Client: Which surface of the target does this nanobody cover?

Consultant: It covers a mostly helical face of a bacterial phosphotyrosine protein phosphatase I domain-containing protein, where exposed hydrophobic side chains lie among charged and polar ones. All structures and binding changes here come from computation, with no laboratory measurement.

Client: Here are the sequences, each numbered sequentially, without an antibody numbering scheme.

Target: MNILFVCSKNKWRSRTAETIFQQLPDHVVKSAGTSDDARIKLTAKHIDWADLIFVMEIKHRQIINKKFPNAASKKLVILDIPDDYQYMDKELIFTLQTAVEPFL

Starting nanobody: DVQLVESGGGLVQAGGSLRLSCAASGFTLSDYTMYWGRQAPGKGREWVSPIEAKTGDIYYASSVKGRFTISRDNAKNTLYLQMNNLKPEDTALYYCVKEKSPEQPFLDVWGQGTQVTVSS

The two are predicted to dock like this:
């Protein structure tokens, strides 16, 4: 399954998610950010590629739906993980795993 | 075989104390970041406290800071959680969790848990 994680800058939350979940053998994992200055900027190709999209906050879903018509057919889950964490934060890892695991 | 076995749970009155143990086998406990987590009835899993591999750096959830203390005994390969001034809201199934490796900190091994019930 192709899994895409999305936050604003792709520095902390979605990047952490990619790192911890990319070791799963039956999945391919990517991450991107909605901001113009994101580390990896979200594109229509990311949306087309994904079978399942996780966004950190509802505002990310709003941006995706506004900018990418091809997102209308995609399964999208809001994790409700605030911008309070740096890359590989221990609380963030635990929170991501417990929130994402039910959908895998 | 990697295993985590928790013990020390039980029924305690509010204001009381309990010490939980997590006996690890099949790996050296200090080589991995370890966590205590908990799940209250009808609620999602909640982060309580990790202790980092090698450094032993410790962090606490705000709800338990100042009341709970994580520790480890490397000679016994055992993780501990000292819980003081227990409150009814601390009632939960408590379990320990192991990261896969420092390079891949995915949480791969979860203990079955030990029940803590705090009466008012």
């Amino acid at each position: 399954m192709n899994i895409l994680f999305v936050c604003s800058k792709n520095k902390w939350r979605s990047r952490t998610a990619e790192t911890i979940f990319q070791q799963l053998p039956d999945h391919v994992v990517k991450s991107a950010g909605t901001s113009d200055d994101a580390r990896i900027k979200l594109t229509a190709k990311h949306i087309d590629w994904a079978d399942l999209i996780f966004v950190m906050e509802i505002k990310h879903r709003q941006i995706i739906n506004k900018k990418f018509p091809n997102a209308a057919s995609k399964k999208l889950v809001i994790l409700d993980i605030p911008d309070d964490y740096q890359y590989m934060d221990k609380e963030l890892i635990f929170t991501l795993q417990t929130a994402v695991e039910p959908f895998l | 075989d990697v295993q985590l076995v928790e013990s020390g749970g039980g029924l305690v009155q509010a204001g009381g104390s309990l010490r939980l143990s997590c006996a690890a086998s099949g790996f050296t406990l200090s080589d991995y970041t370890m966590y205590w987590g908990r799940q209250a009835p009808g609620k999602g899993r909640e982060w309580v406290s990790p202790i980092e591999a090698k450094t032993g750096d410790i962090y606490y959830a705000s709800s338990v800071k100042g009341r709970f203390t994580i520790s480890r005994d490397n000679a016994k390969n055992t993780l501990y959680l000292q819980m003081n001034n227990l409150k009814p809201e601390d009632t939960a199934l408590y379990y320990c969790v192991k990261e896969k490796s420092p390079e891949q900190p995915f949480l791969d091994v979860w203990g079955q848990g030990t029940q803590v019930t705090v009466s008012s």

Where do they meet?

Consultant: The binder's Tyr35 in CDR1 hydrogen-bonds to the backbone of target Lys90, which also meets Pro50 and Glu52 of CDR2. Framework residues Trp47 and Trp110 lie against target Phe94. In CDR3, Pro105, Phe106 and Leu107 cover a patch including target Phe21, Leu24, Ile93 and Gln97.

Client: What happens with Y35F, P105N and L107N?

Consultant: Predicted affinity is much lower. No reliable pose emerges, so the new contacts are unknown. The mutations remove the hydroxyl that bonds to target Lys90 and put polar amides where nonpolar side chains cover target Met88, Ile93 and Phe94. Any of these could matter.

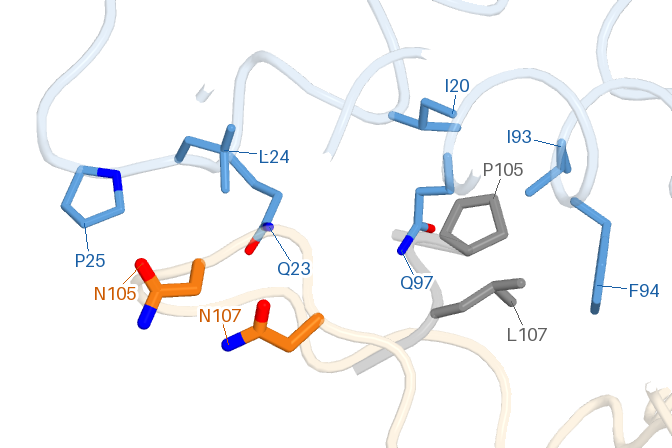
L107N and P105N overlaid on the parent's pose near target Ile93, Phe94 and Gln97, with old side chains gray, new ones orange and target residues blue. Each close-up shows one of several predicted models, with close polar atoms joined by dashes; the discussion ignores those that don't recur across predictions.

Client: And V97A with L107W?

Consultant: This design is expected to be a far weaker binder. Binder position 97 loses only a faint contact, but Trp107 gives up leucine's fit against target Ile93 and Phe94 and its backbone hydrogen bond to Gln97. The pose shifts, perhaps because the indole is too bulky.

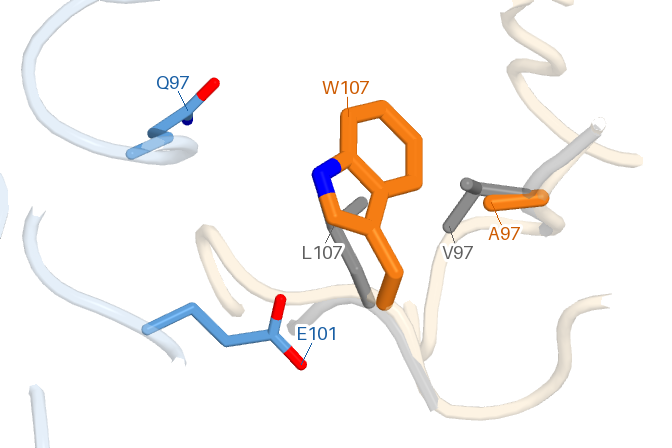
L107W and V97A near target Gln97 and Glu101, with the old binder overlaid on the new pose.

Client: What about E52S, E99Q and F106Y?

Consultant: The design is predicted to bind better and becomes the parent sequence. Binder Tyr106 keeps contact with target Gln97 and trades Phe21, Gln23 and Leu24 for a hydrogen bond to Glu101, while binder Pro105 gains target Thr19 and Ile20. The binder's Ser52 and Gln99 only graze the target, and its Arg45 loses a salt bridge to Glu101. The new hydroxyl plausibly helps, though its effect isn't isolated.

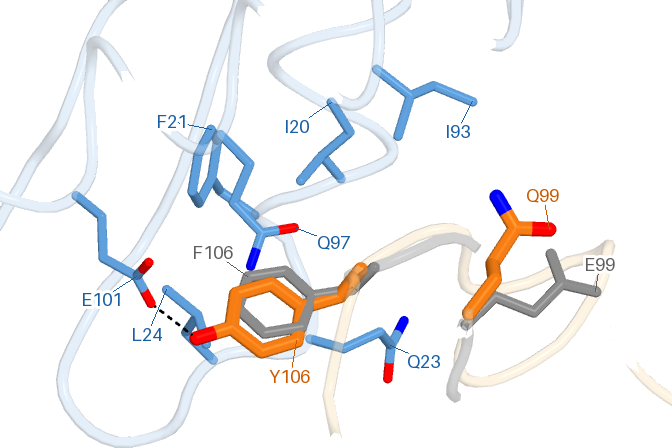
F106Y and E99Q with target Phe21, Ile93, Gln97 and Glu101.

Client: How do Y59F and Y106V fare?

Consultant: The calculation strongly disfavors them, giving no dependable pose. Binder Tyr59 only brushes target Glu91 in the parent, so the likelier cost is at 106, where valine cannot supply the side-chain hydrogen bond to target Glu101.

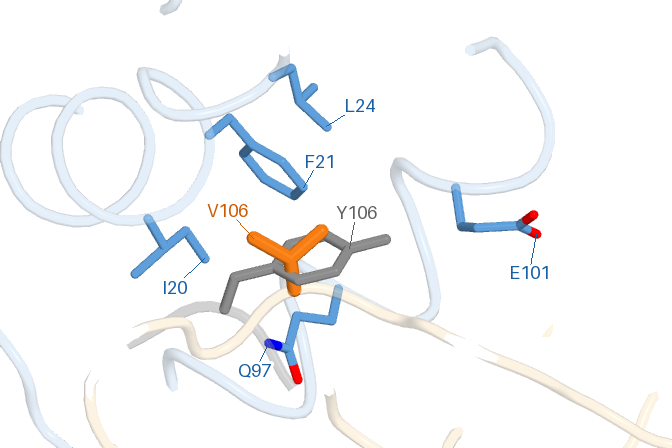
Y106V with target Ile20, Phe21, Leu24, Gln97 and Glu101.

Client: Suppose the mutations are P105Y and L107K.

Consultant: That makes a much poorer predicted binder, with uncertain placement. Tyrosine may be too large for proline's place among target Thr19, Ile20, Met88 and Ile93, while lysine brings a charge to where leucine covers target Phe94.

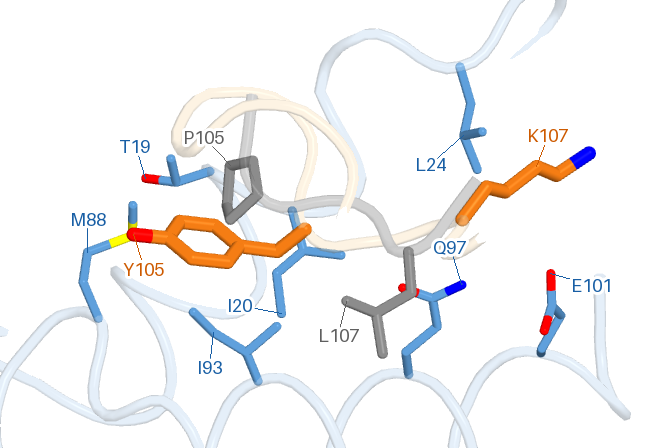
P105Y and L107K overlaid on the parent's pose near target Ile20, Met88, Ile93 and Gln97.

Client: And P105F with Y106A?

Consultant: Predicted affinity is far lower, and the complex has no trustworthy arrangement. Phenylalanine keeps binder position 105 nonpolar but drops proline's backbone constraint. Alanine removes the ring that meets target Gln97 and the hydroxyl that reaches Glu101. Either could be responsible.

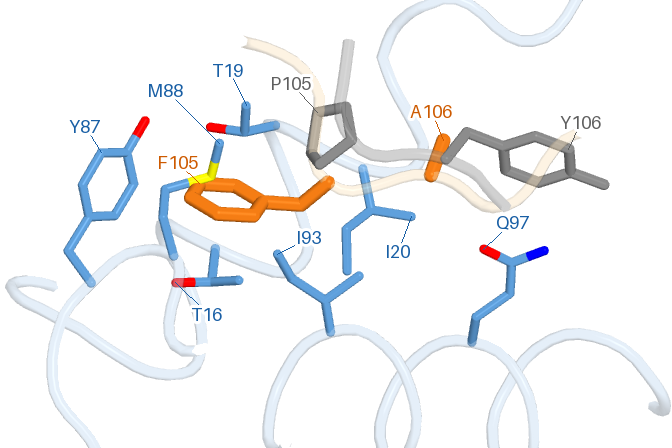
P105F and Y106A overlaid on the parent's pose near target Ile20, Met88, Ile93 and Gln97.

Client: What do S52E and Q104F do?

Consultant: They are favored by the calculation, and this design becomes the parent sequence. The restored binder Glu52 forms a salt bridge with target Lys90, which also gains contact with binder Trp47 and Tyr59 while losing Thr33. Binder Phe104 rests against target Gln23 without glutamine's hydrogen bond. Charge pairing and the broad aromatic face may both contribute.

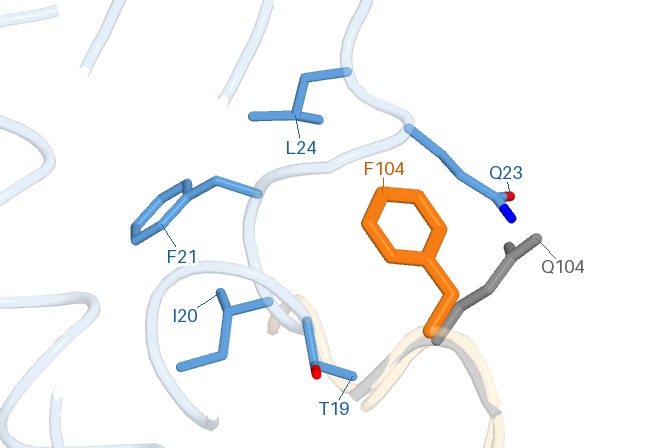
Q104F with target Thr19, Ile20, Phe21, Gln23 and Leu24.

Client: How about Y35L, F104Y and L107S?

Consultant: This design is predicted to bind worse. In a shifted pose, binder Leu35 lacks the bond to target Lys90, and binder Tyr104 adds contact with target Gln22. The binder's Ser107 hydrogen-bonds to target Gln97 and Glu101 but leaves Phe94. The added polar contacts apparently don't repay the losses.

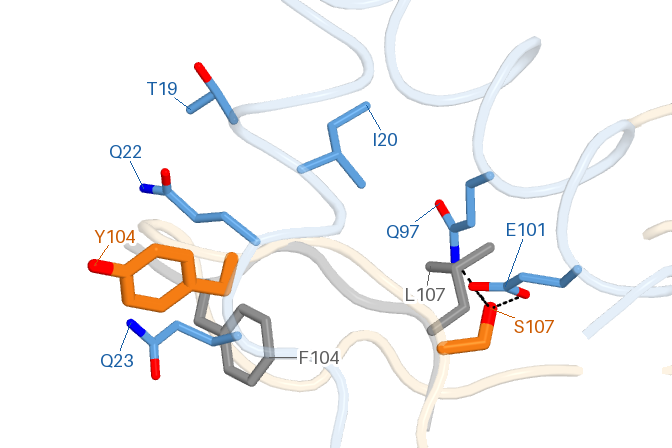
L107S and F104Y near target Gln22, Gln23, Gln97 and Glu101, with the old binder overlaid on the new pose.

Client: What comes of Y35F, P50E and F104L?

Consultant: A much weaker binder is expected, with no reliable pose. Glutamate might seem to suit target Lys90, but it replaces a compact proline already touching that residue. The design also loses the hydroxyl bonded to Lys90 and the ring against target Gln23, so the cause is unresolved.

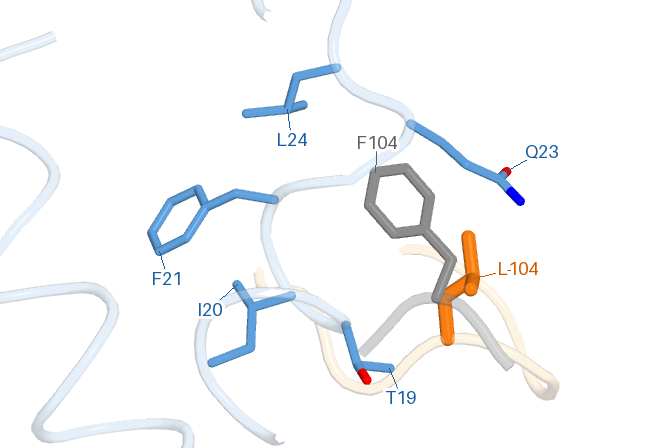
F104L overlaid on the parent's pose near target Ile20, Gln23 and Leu24.

Client: And Y35H with Y59A?

Consultant: Predicted affinity is lower. Binder His35 still touches target Lys90 and Phe94 but makes no backbone hydrogen bond, presumably because it is shorter than tyrosine. Binder Ala59 loses contact with Lys90, although binder Thr33 regains it.

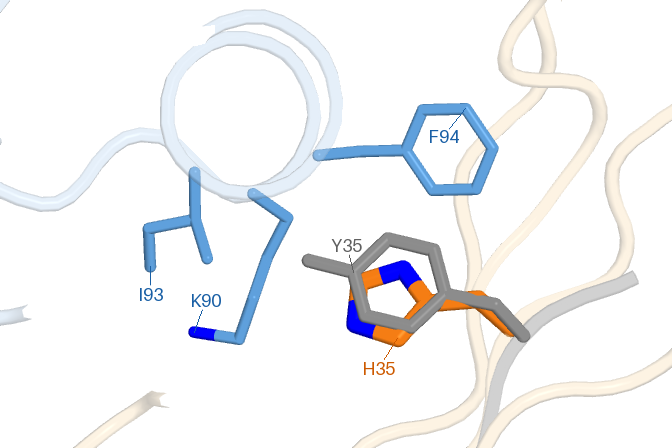
Y35H with target Lys90, Ile93 and Phe94.

Client: What about P50E and P105M?

Consultant: The pair is heavily disfavored by the calculation, which cannot place the binder confidently. In the parent, one proline meets target Lys90 and the other nestles by target Ile20, Met88 and Ile93. Long, flexible replacements may fit poorly or loosen the binder's local shape.

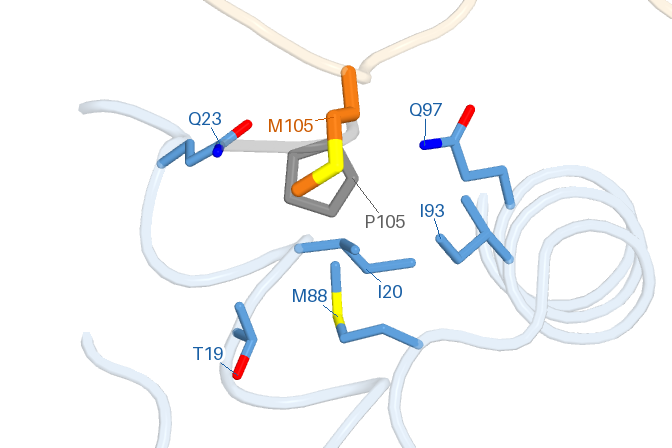
P105M with target Thr19, Ile20, Met88 and Ile93.

Client: How does a design with Y59W, F104M and Y106T compare?

Consultant: It is a far poorer predicted binder, without a credible pose. In the current parent sequence, Tyr106 touches target Ile20, Phe21, Leu24 and Gln97 and bonds to Glu101. Threonine probably cannot span that patch, though the other mutations could also disturb contacts with target Lys90 and Gln23.

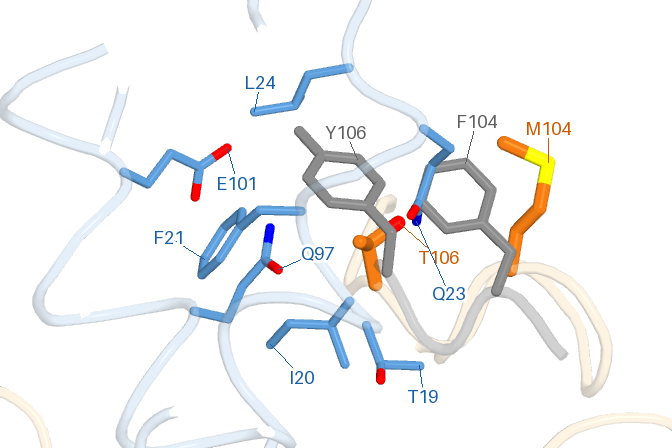
Y106T and F104M with target Phe21, Gln23, Leu24 and Glu101.

Client: And F104Y with Y106T?

Consultant: This is predicted to bind much worse. Binder Tyr104 bonds to the backbone of target Gln23, but binder Thr106 retains only target Phe21 and Leu24. The pose shifts, pulling binder Tyr35 off target Lys90 and Phe94. That again suggests position 106 needs a large ring.

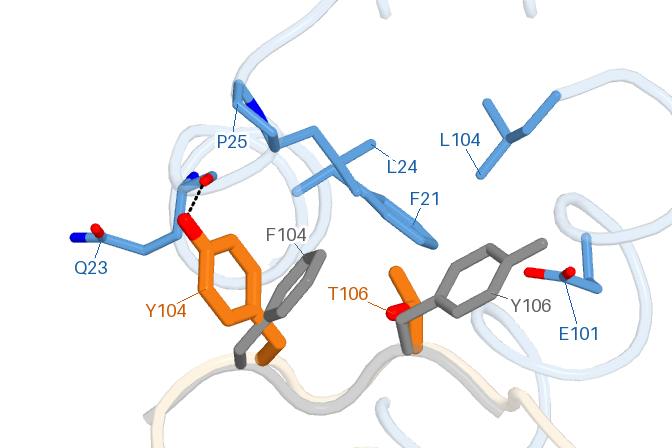
Y106T and F104Y near target Phe21, Gln23, Leu24 and Pro25, with the old binder overlaid on the new pose.

Client: What is the effect of E103R and P105E?

Consultant: Predicted affinity is much lower, and the binding geometry is uncertain. Binder Glu103 only skims target Thr19 in the parent, so I suspect position 105, where a carboxylate would face the target's hydrophobic Ile20, Met88 and Ile93.

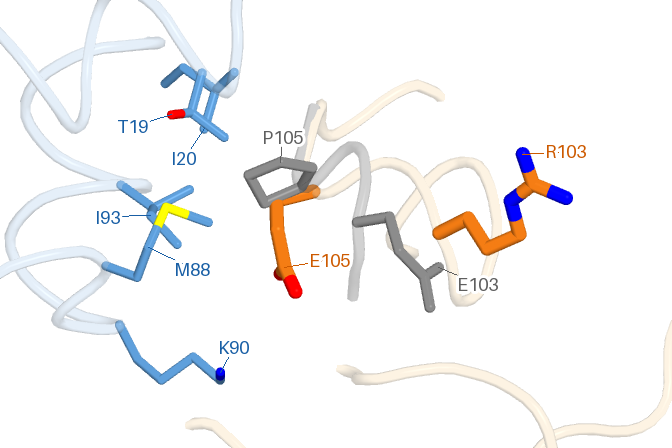
P105E and E103R with target Thr19, Ile20, Met88 and Ile93.

Client: What about P50D, A53G and D108S?

Consultant: The calculation strongly disfavors this design. Binder Asp50 forms a salt bridge with target Lys90, binder Ser108 gains hydrogen bonding to target Glu101, and position 53 stays off the interface. However, the pose shifts, and the binder's Tyr35 and Glu52 both lose Lys90. A new salt bridge may not compensate for the arrangement it displaces.

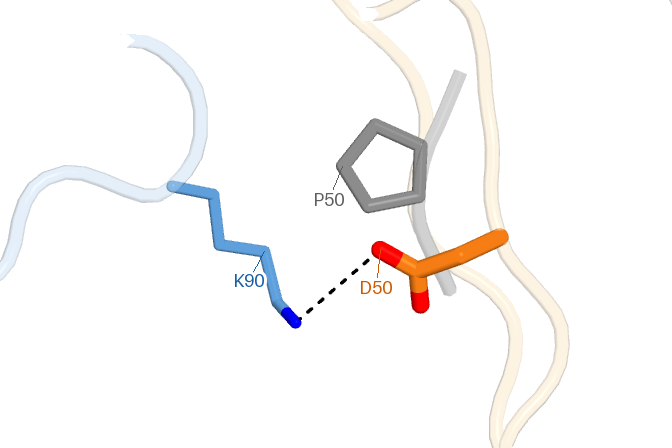
P50D with target Lys90.

Client: And F104I with D108L?

Consultant: The design is expected to be a weaker binder. Binder Leu108 gains contact with target Gln97, but binder Ile104 only grazes target Gln23, where phenylalanine sits closely. The pose also shifts, and binder Tyr35 exchanges its bond to target Lys90 for one to Gln97, possibly a poor trade.

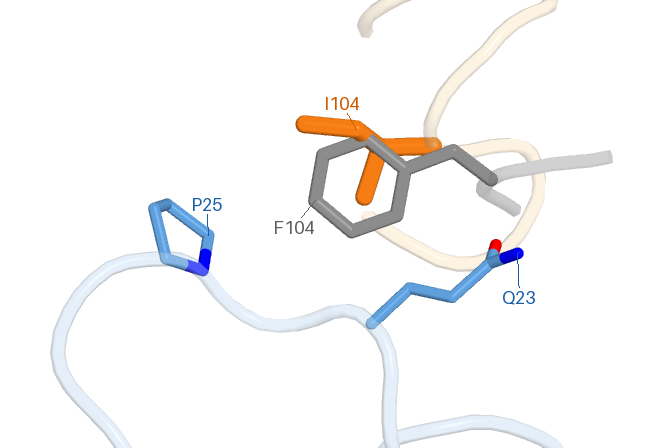
F104I near target Gln23 and Pro25, with the old binder overlaid on the new pose.

Client: How do P50A and L107K do?

Consultant: They give a far poorer predicted binder that adopts a different pose. Binder Ala50 meets target Phe94 instead of Lys90. Binder Lys107 loses leucine's contacts with target Phe94 and Gln97 and hardly reaches Glu101, which suggests that charge is a poor substitute for nonpolar fit here.

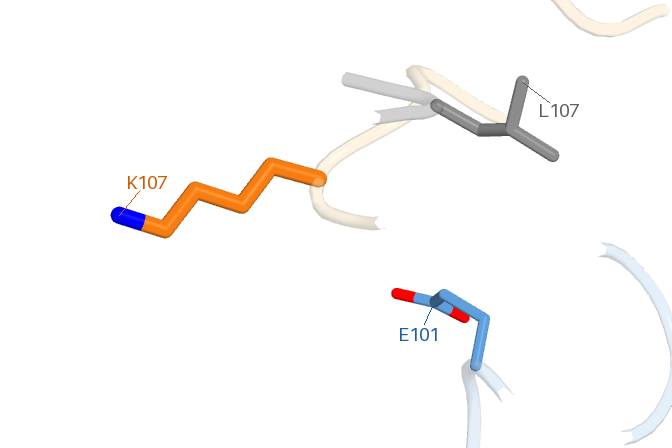
L107K near target Glu101, with the old binder overlaid on the new pose.

Client: What happens with Q99I and F104L?

Consultant: Predicted affinity is far lower. Binder Leu104 still meets target Gln23, and binder position 99 merely moves its faint contact from target Ile93 to Gln97. Yet the pose shifts, and binder Tyr35 loses target Lys90 and Phe94. The mutated residues' own contacts don't explain so large a change.

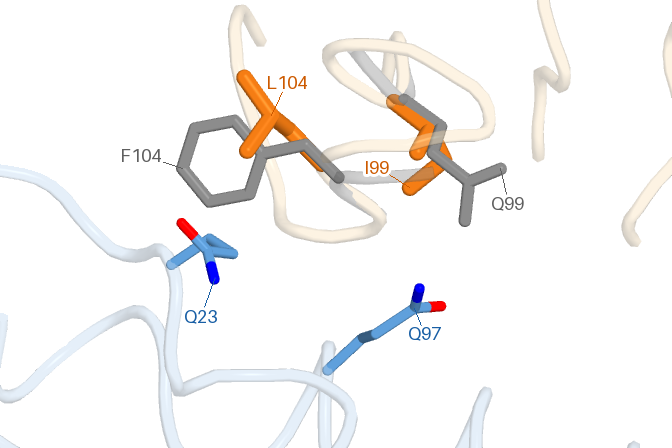
F104L and Q99I near target Gln23 and Gln97, with the old binder overlaid on the new pose.

Client: Which design is best overall?

Consultant: It is the parent sequence carrying E99Q, Q104F and F106Y, with Glu52 restored. It is predicted to bind far better than the starting nanobody, and its interface is modelled with confidence.

Its sequence is: DVQLVESGGGLVQAGGSLRLSCAASGFTLSDYTMYWGRQAPGKGREWVSPIEAKTGDIYYASSVKGRFTISRDNAKNTLYLQMNNLKPEDTALYYCVKQKSPEFPYLDVWGQGTQVTVSS

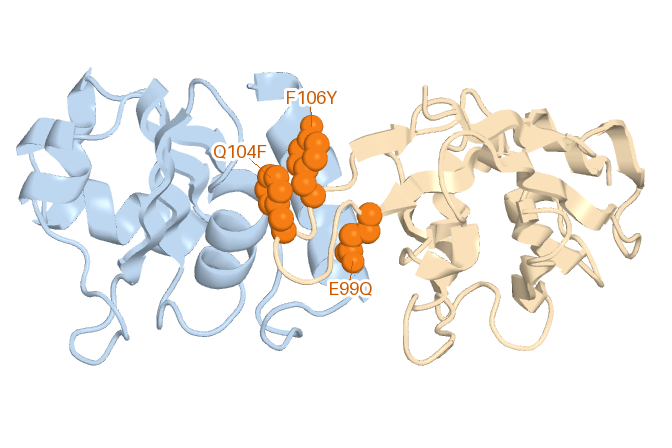
The whole final complex, with the target pale blue, the binder pale orange and the side chains changed by E99Q, Q104F and F106Y as orange spheres.

Client: So what does this target want from a binder?

Consultant: The predictions favor a binder that surrounds target Lys90, with Tyr35 bonding to its backbone, Glu52 pairing with its charge, and Trp47, Pro50 and Tyr59 alongside. They also favor aromatic cover for target Phe94, supplied by the binder's Tyr35, Trp47, Tyr95 and Trp110.

In CDR3, they favor phenylalanine at 104 against target Gln23, compact proline at 105 by target Ile20, Met88 and Ile93, tyrosine at 106 reaching target Glu101, and leucine at 107 against target Phe94 and Gln97.

They disfavor designs that replace the binder's Tyr35, Pro50 or Pro105, shrink position 106, or make 107 polar, charged or bulky. Because the mutations come in groups, these preferences are inferences. Be wary, too, of new polar contacts that come with a shifted pose: every design here that moves the binder is predicted to bind worse.